# Mutating a nanobody against a putative nitroreductase from Dielma fastidiosa

The starting design is a 125-residue nanobody that sits on a putative nitroreductase from Dielma fastidiosa, mainly through CDR3. The structures are models, and every effect on binding is a prediction drawn from them.

Target: MENKQLLRAIKMRHSRRSFQDKMIPADMLVSAIDQINETAGLHIQLLLNNPEAFDSLKKSYGMFRGVRHLIALVGSSDDPYLYEKLGYYGEMLVLRATASNLATCWVGGTYSKNDCRCQLLPHEELVAVIAVGYGEETISMKEKVITSVIHRRHKTYAQCTKLEGTPPEWFKYGVEAALLAPSALNAQPVIFTWKASTAYASIPEKRKIEQVDLGIAKYHFELGAGCGEFGWGNHAGFTVNDNV

Starting nanobody: QVQLVESGGGSVQAGGSLRLSCAASGSTLSIAYMGWFRQAPGKEREGVAALRSVDGKTYYADSVKGRFTVSLDNAKNTVYLQMNSLKPEDTALYYCAAINSYSLRPLTPSNYNYWGQGTQVTVSA

Predicted starting complex, target first:
Amino acid sequence: MENKQLLRAIKMRHSRRSFQDKMIPADMLVSAIDQINETAGLHIQLLLNNPEAFDSLKKSYGMFRGVRHLIALVGSSDDPYLYEKLGYYGEMLVLRATASNLATCWVGGTYSKNDCRCQLLPHEELVAVIAVGYGEETISMKEKVITSVIHRRHKTYAQCTKLEGTPPEWFKYGVEAALLAPSALNAQPVIFTWKASTAYASIPEKRKIEQVDLGIAKYHFELGAGCGEFGWGNHAGFTVNDNV
Amino acid sequence: QVQLVESGGGSVQAGGSLRLSCAASGSTLSIAYMGWFRQAPGKEREGVAALRSVDGKTYYADSVKGRFTVSLDNAKNTVYLQMNSLKPEDTALYYCAAINSYSLRPLTPSNYNYWGQGTQVTVSA
Repeated sequence: MENKQLLRAIKMRHSRRSFQDKMIPADMLVSAIDQINETAGLHIQLLLNNPEAFDSLKKSYGMFRGVRHLIALVGSSDDPYLYEKLGYYGEMLVLRATASNLATCWVGGTYSKNDCRCQLLPHEELVAVIAVGYGEETISMKEKVITSVIHRRHKTYAQCTKLEGTPPEWFKYGVEAALLAPSALNAQPVIFTWKASTAYASIPEKRKIEQVDLGIAKYHFELGAGCGEFGWGNHAGFTVNDNV
Repeated sequence: QVQLVESGGGSVQAGGSLRLSCAASGSTLSIAYMGWFRQAPGKEREGVAALRSVDGKTYYADSVKGRFTVSLDNAKNTVYLQMNSLKPEDTALYYCAAINSYSLRPLTPSNYNYWGQGTQVTVSA
């Protein structure tokens, strides 16, 4: 999938919580998942027709309707970067799904973990799921309320950066892409720092789930910047590709 | 939500062939893998062959590679197991199974959610 399509998907993406009862074309997602699992040593899984994970009103608080399919974000607890990697590669799948006209929503705790029909090998953890499907044509009242709250709390470029000197344009494009990223509770906890001619990405480490948000934001930044990649970990630096 | 019905079992002499069928009904579009498993008396159930529905990729246990072929007829929602060069060691109750999850281990019985009733295959010396 070309970077141009993914950049357009960043702008089109928004979290949907109401889905049609409809099968999805799974081939592109399965191909991407195969490549990610092999390269990154993860166990991400596509679960078709698993509505039981979202049938409990107590777990979902009535925020989800019609969820049938989900991406289970699984990997080894022995990986010190597990949560961040699942955020990074999970968002890659979100943007690929968006580019294919599918709707998505990151779900950290408002689903029934015991009713997810995924494989967990020894030492593996199910960190989060991504609801995936065709969005309902009518936006629900609960969905409208959530979207309104997210819009009022959206952070600015200045609120997400710490600048020592003038960064290059690719840093600005990276931050702008990252500002469009989803985050847990819409907290947008990731800060991008320009210091000593290097970009850094960090989280306050108030909650472990912020490591997922760090991975998501790093992927968005990399797409927007178009010239390099972050290392893994909190406060990791950005390496610019020599051939850009 | 998925029902699986096996057929085609029977008795054959060593070196012979049999073709098993598994007809799927219900929520068949959600099936990620269809697999064949077998259980001989006093042994654990084991994976034999599986087919990944999205791209037709196939998986085989080492003991059956080159002798067994799994295939799918999309029009009939039916998966087949063609068993050639049969050996007495292939004698078992053969099960069809299905799962809605694209995961790493399609020949592991504990990963499968839907099971058929089984069909007996007996290979005489």

Numbering runs sequentially along each chain, with no antibody scheme. CDR3 lies along a short target strand, where binder Asn100 and Tyr102 pair backbones with Leu48 and Leu46, and also reaches target His43, Arg117, Gln119 and Leu121. CDR2 meets the target helix carrying Val30 and Asp34, while CDR1 rests near target Met23 and Asn49. Each mutant is compared with the template, the best design so far.

## R52G, S101G, Y102L and S103R

Binder Arg52 forms a salt bridge with target Asp34, and Tyr102 packs against Val30, Leu46 and Leu48. The two serines only graze the target. The change seems to hurt predicted binding badly, and no reliable pose emerges. Losing the salt bridge and the aromatic ring together is a plausible cause.

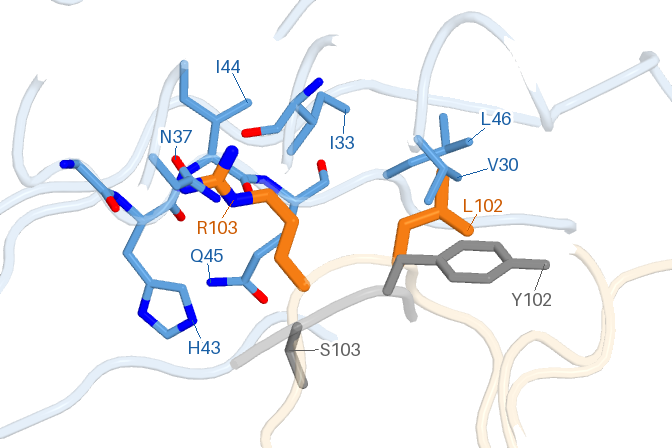
S103R and Y102L, laid onto the template's pose near target Val30, Gln45 and Leu46, with old side chains gray, new ones orange and target residues blue. Here and below, any dashes link polar atoms that lie close in one sampled model; a bond that most other predictions lack is treated as absent in the text.

## S27R, S101G, Y102D and Y114I

Binder Ser27 and Ser101 make light contact, Tyr102 covers its hydrophobic patch, and Tyr114 hydrogen-bonds to target Arg117. These mutations appear to impair predicted binding severely, again leaving the placement uncertain. I suspect the aspartate, since a charge is costly to bury against valine and leucine, but it is not tested alone.

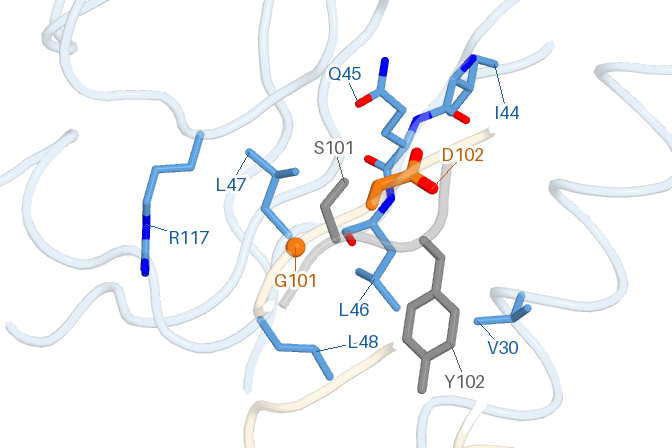
Y102D and S101G, laid onto the template's pose near target Val30, Leu46, Leu47 and Leu48.

## R105I

Binder Arg105 packs against target Leu121. As for R105I, the nanobody ends up binding better in the prediction. Isoleucine keeps that contact and adds Gln119. A compact hydrophobic side chain probably suits this surface better than a long, charged one. This mutant becomes the template.

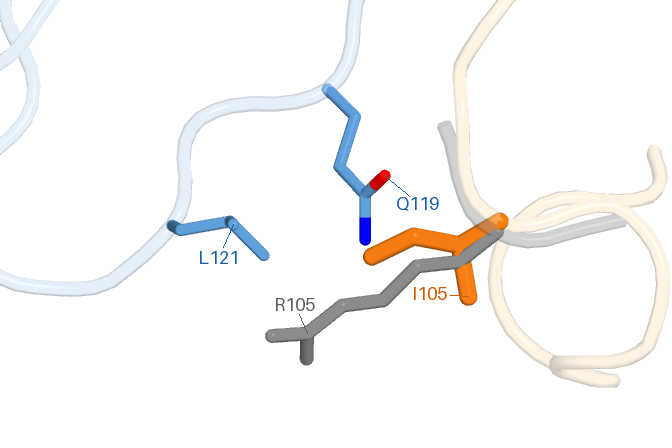
R105I beside target Gln119 and Leu121.

## R52I, V54H, Y102G and N113E

Binder Arg52 pairs with target Asp34, Val54 rests on Asp27 and Val30, and Asn113 brushes Arg117. Tyr102 still lies over the strand. My guess from the model is that this set greatly weakens binding. No dependable pose remains, perhaps because the side chains gripping the helix are all replaced at once.

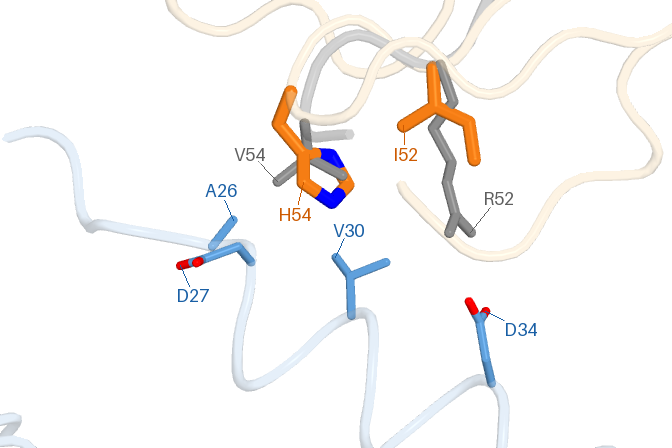
V54H and R52I, laid onto the template's pose near target Asp27, Val30 and Asp34.

## S27Q, S101W and N111L

Binder Ser27 has no lasting contact, Ser101 sits against target Leu47, and Asn111 against Gln119. When this mutant is modeled, the complex is strongly destabilized. Gln27 skims target Asn49, Leu111 stays on Gln119, and Trp101 spreads across Gln45, Leu47 and Arg117 through Gln119. However, binder Asn100 and Ser103 lose their packing on the strand, so the bulky ring may unseat its neighbors.

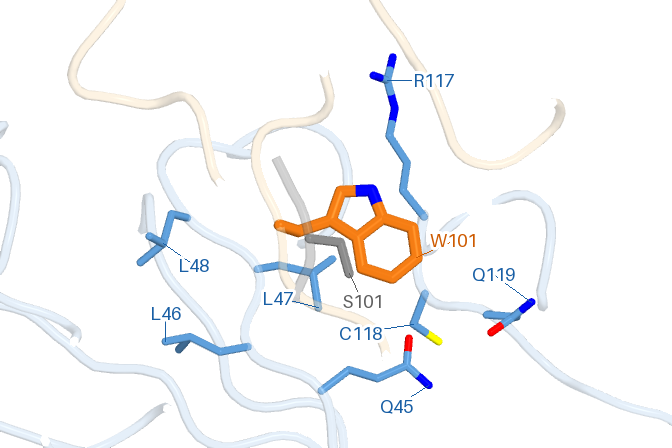
S101W among target Gln45, Leu47, Arg117, Cys118 and Gln119.

## S27H, N100E, S103G and L104S

Binder Asn100 pairs backbones with target Leu48, Ser103 packs on Gln45, Leu104 grazes His43, and Ser27 remains free. With these mutations, the nanobody may well bind more avidly, as modeled. Glu100 gives up the backbone pairing but forms a salt bridge with target Arg117 and a hydrogen bond to Asn50. The Gly103 backbone bonds to Asn37 and Ser104 to His43, while His27 finds no steady partner. Charge complementarity is an attractive explanation, though the credit belongs to the set. All four enter the template.

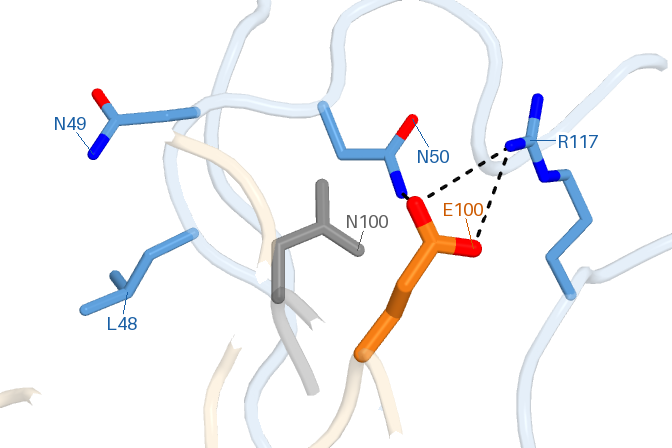
N100E near target Leu48, Asn49, Asn50 and Arg117.

## L29Q

Binder Leu29 makes only glancing contact with target Leu48 and Asn49. The L29Q change seems to do little to predicted binding. Glutamine packs on Asn49 and bonds to it through its own backbone, but such peripheral contacts may be worth no more than the water they displace. The template keeps leucine.

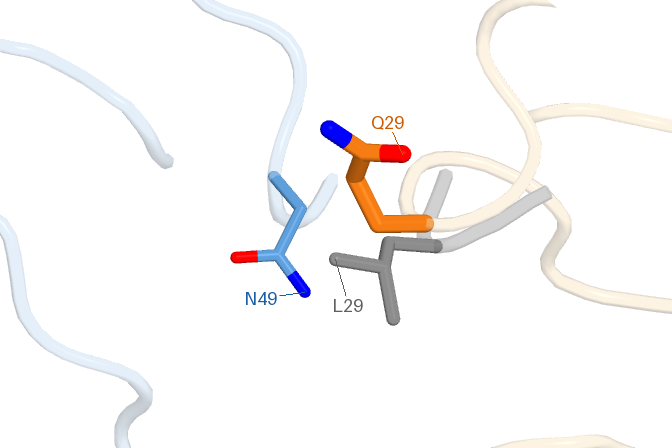
L29Q beside target Asn49.

## L29I, S30D and N111P

Binder Leu29 is at the rim, Ser30 packs against target Asn50, and Asn111 lightly touches Gln119 and Leu121. This combination appears to impair predicted binding sharply. Ile29 stays marginal, Asp30 bonds to target Asn49 and forms a salt bridge with Arg117, and Pro111 packs on Gln119. Binder Asn113 loses its hydrogen bond to Gln119. Proline may distort CDR3, or Asp30 may crowd Glu100 around the same arginine.

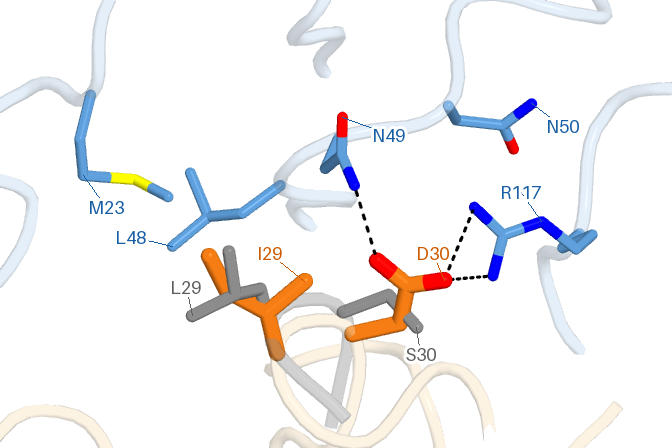
S30D and L29I near target Asn49, Asn50 and Arg117.

## R52M, Y102W and S110T

Binder Arg52 touches target Val30 and pairs with Asp34, Tyr102 occupies its usual patch, and Ser110 skims Gln119 and Leu121. As for this trio, the nanobody ends up with far worse predicted binding and no trustworthy pose. Methionine cannot supply the charge, and tryptophan may be too large for the site.

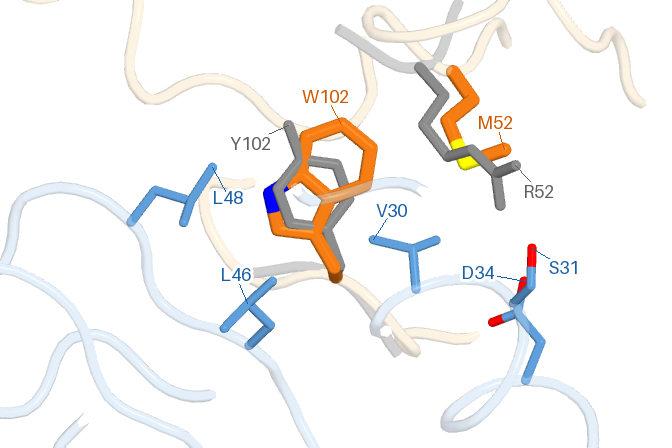
Y102W and R52M near target Val30, Asp34, Leu46 and Leu48.

## L29S

Binder Leu29 still only brushes target Leu48 and Asn49. My guess from the model is that L29S leaves binding about unchanged. Serine makes the same faint contacts, suggesting that the leucine side chain contributes little. The template stays as it is.

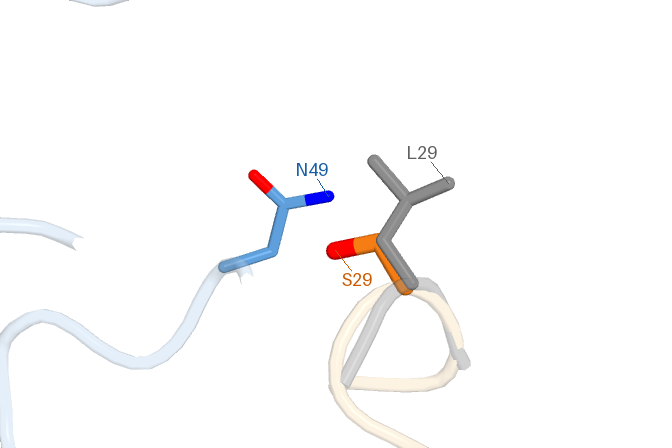
L29S beside target Asn49.

## L29S, I99V and S104L

Besides the marginal Leu29, this mutant replaces binder Ile99, which packs on target Gln119, and Ser104, which bonds to His43. When it is modeled, the complex is stabilized. The pose shifts: Ser29 grazes target Met23, Val99 loses steady contact, and the restored Leu104 packs on Gln119. Binder Glu100 regains the backbone pairing with Leu48 and bonds to Asn49, while Ser101 trades its bond to Gln45 for one to the Arg117 backbone.

Since L29S alone is neutral, the gain probably involves the CDR3 mutations reseating the loop. All three are carried forward.

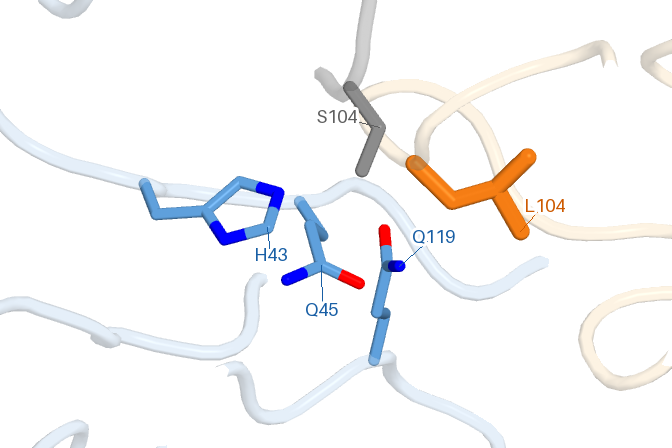
S104L near target His43, Gln45 and Gln119.

## S30M, R52I and S101L

Binder Ser30 makes slight contacts, Arg52 pairs with target Asp34, and Ser101 packs on Leu47 while bonding to the Arg117 backbone. With these mutations, the nanobody may well bind much less avidly, according to the model. Met30 remains peripheral, Ile52 just reaches target Val30, and Leu101 packs on Leu47, Cys118 and Gln119. The pose moves, and binder Glu100 loses its salt bridge and its bonds to Leu48 and Asn49. The added greasy contact apparently cannot repay the polar losses there and at Asp34.

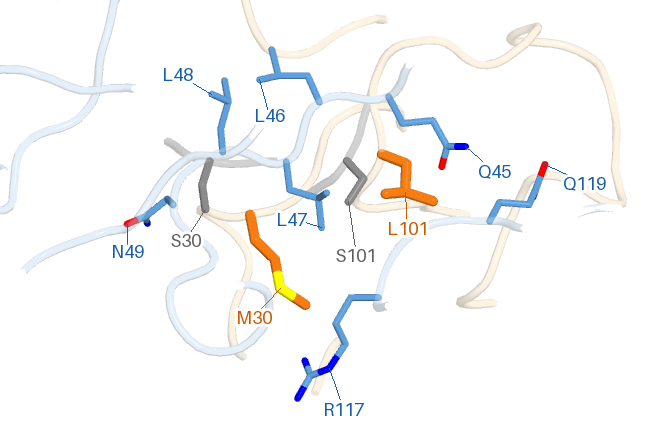
S101L and S30M near target Leu47, Asn49, Arg117 and Gln119.

## N111G

Binder Asn111 packs against target Gln119. The N111G change seems to hurt predicted binding. Glycine makes no lasting contact, and binder Ile105 also loses its packing on Gln119, although the Ser110 backbone gains a bond there. Asparagine probably helps hold this part of the loop in place.

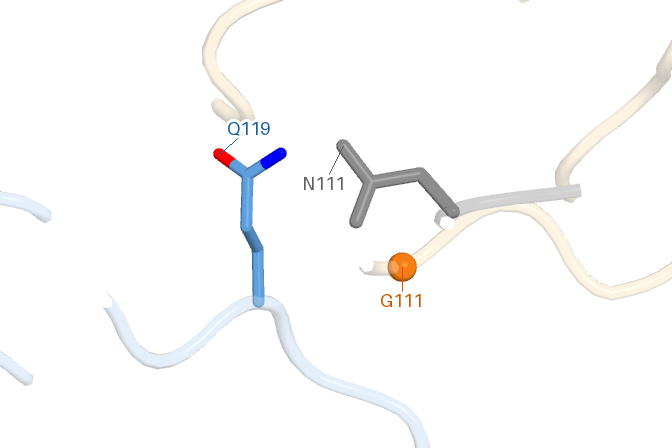
N111G beside target Gln119.

## A32Y, E100A and I105S

Binder Ala32 has no steady contact, Glu100 engages target Leu48, Asn49 and Arg117, and Ile105 packs on Gln119 and bonds to it through its backbone. These mutations appear to impair predicted binding greatly, and the nanobody cannot be placed with confidence. Removing both a salt bridge and hydrophobic packing could explain that, though the new tyrosine may also interfere.

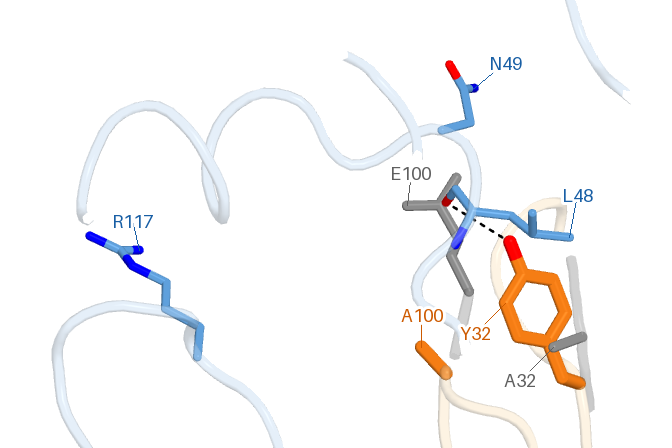
E100A and A32Y near target Leu48, Asn49 and Arg117.

## S29T, Y102F, N111D and N113R

Binder Ser29 grazes target Met23, Tyr102 covers Val30, Leu46 and Leu48, Asn111 packs on Gln119, and Asn113 brushes Arg117. As for this set, the nanobody ends up binding far worse in the prediction. Phe102 keeps the tyrosine's contacts, but Thr29 disengages, Asp111 loosens from Gln119, and binder Val54 leaves Val30. Arg113 forms a salt bridge with target Glu52 while pressing against Arg117. That repulsion and the looser contact at 111 seem likelier causes than the missing hydroxyl.

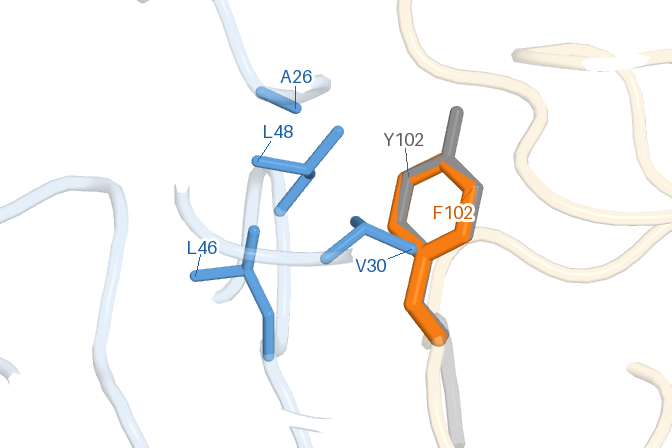
Y102F among target Ala26, Val30, Leu46 and Leu48.

## S30T

Binder Ser30 lightly touches target Met23, Leu48 and Asn49. My guess from the model is that S30T leaves binding essentially unchanged. Threonine packs more closely on Leu48 and Asn49, but an extra methyl at the rim apparently adds little. The template keeps serine.

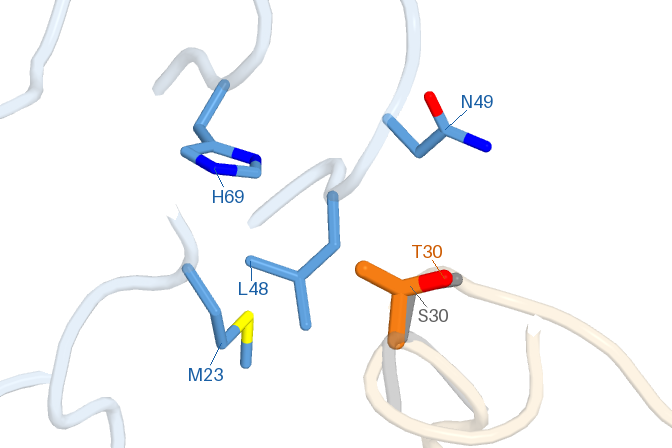
S30T near target Met23, Leu48 and Asn49.

## The final design

The best design carries S27H, L29S, I99V, N100E, S103G and R105I, with position 104 back at leucine. Its interface is modeled with confidence, and it is predicted to bind far better than the starting nanobody.

Final nanobody: QVQLVESGGGSVQAGGSLRLSCAASGHTSSIAYMGWFRQAPGKEREGVAALRSVDGKTYYADSVKGRFTVSLDNAKNTVYLQMNSLKPEDTALYYCAAVESYGLIPLTPSNYNYWGQGTQVTVSA

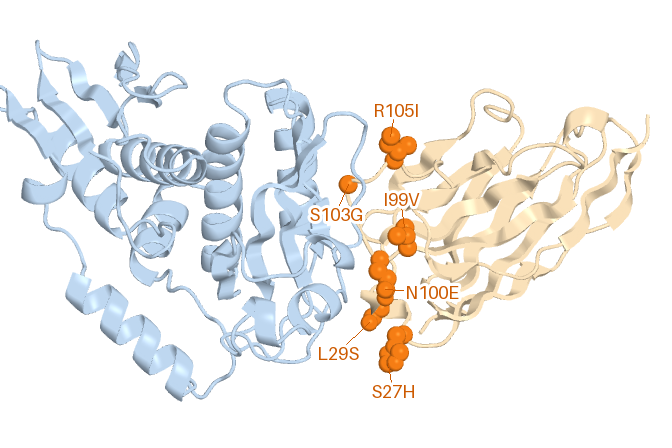
The final complex, with the target pale blue, the binder pale orange and side chains that differ from the start as orange spheres.

## What this target wants from a binder

The predictions favor a CDR3 that pairs backbones with target Leu46 and Leu48. Binder position 100 suits a glutamate facing Arg117, and 101 a serine that can bond to that arginine's backbone. At 102 they favor tyrosine over target Val30, Leu46 and Leu48. Phenylalanine preserves those contacts, but only appears in a mutant that fares poorly.

Further along, Gly103 bonds through its backbone to target His43, and Leu104, Ile105 and Asn111 gather around Gln119. Single mutations support isoleucine over arginine at 105, and asparagine over glycine at 111. In CDR2, the models favor Arg52 opposite target Asp34, with Val54 against the helix. Binder positions 29 and 30 tolerate the single polar, uncharged substitutions tried.

The predictions argue against removing the charges at binder positions 52 and 100, adding bulk at 101, departing from a tyrosine-sized ring at 102, or placing positive charge beside target Arg117. These cautions all come from combined mutations, so each is an inference.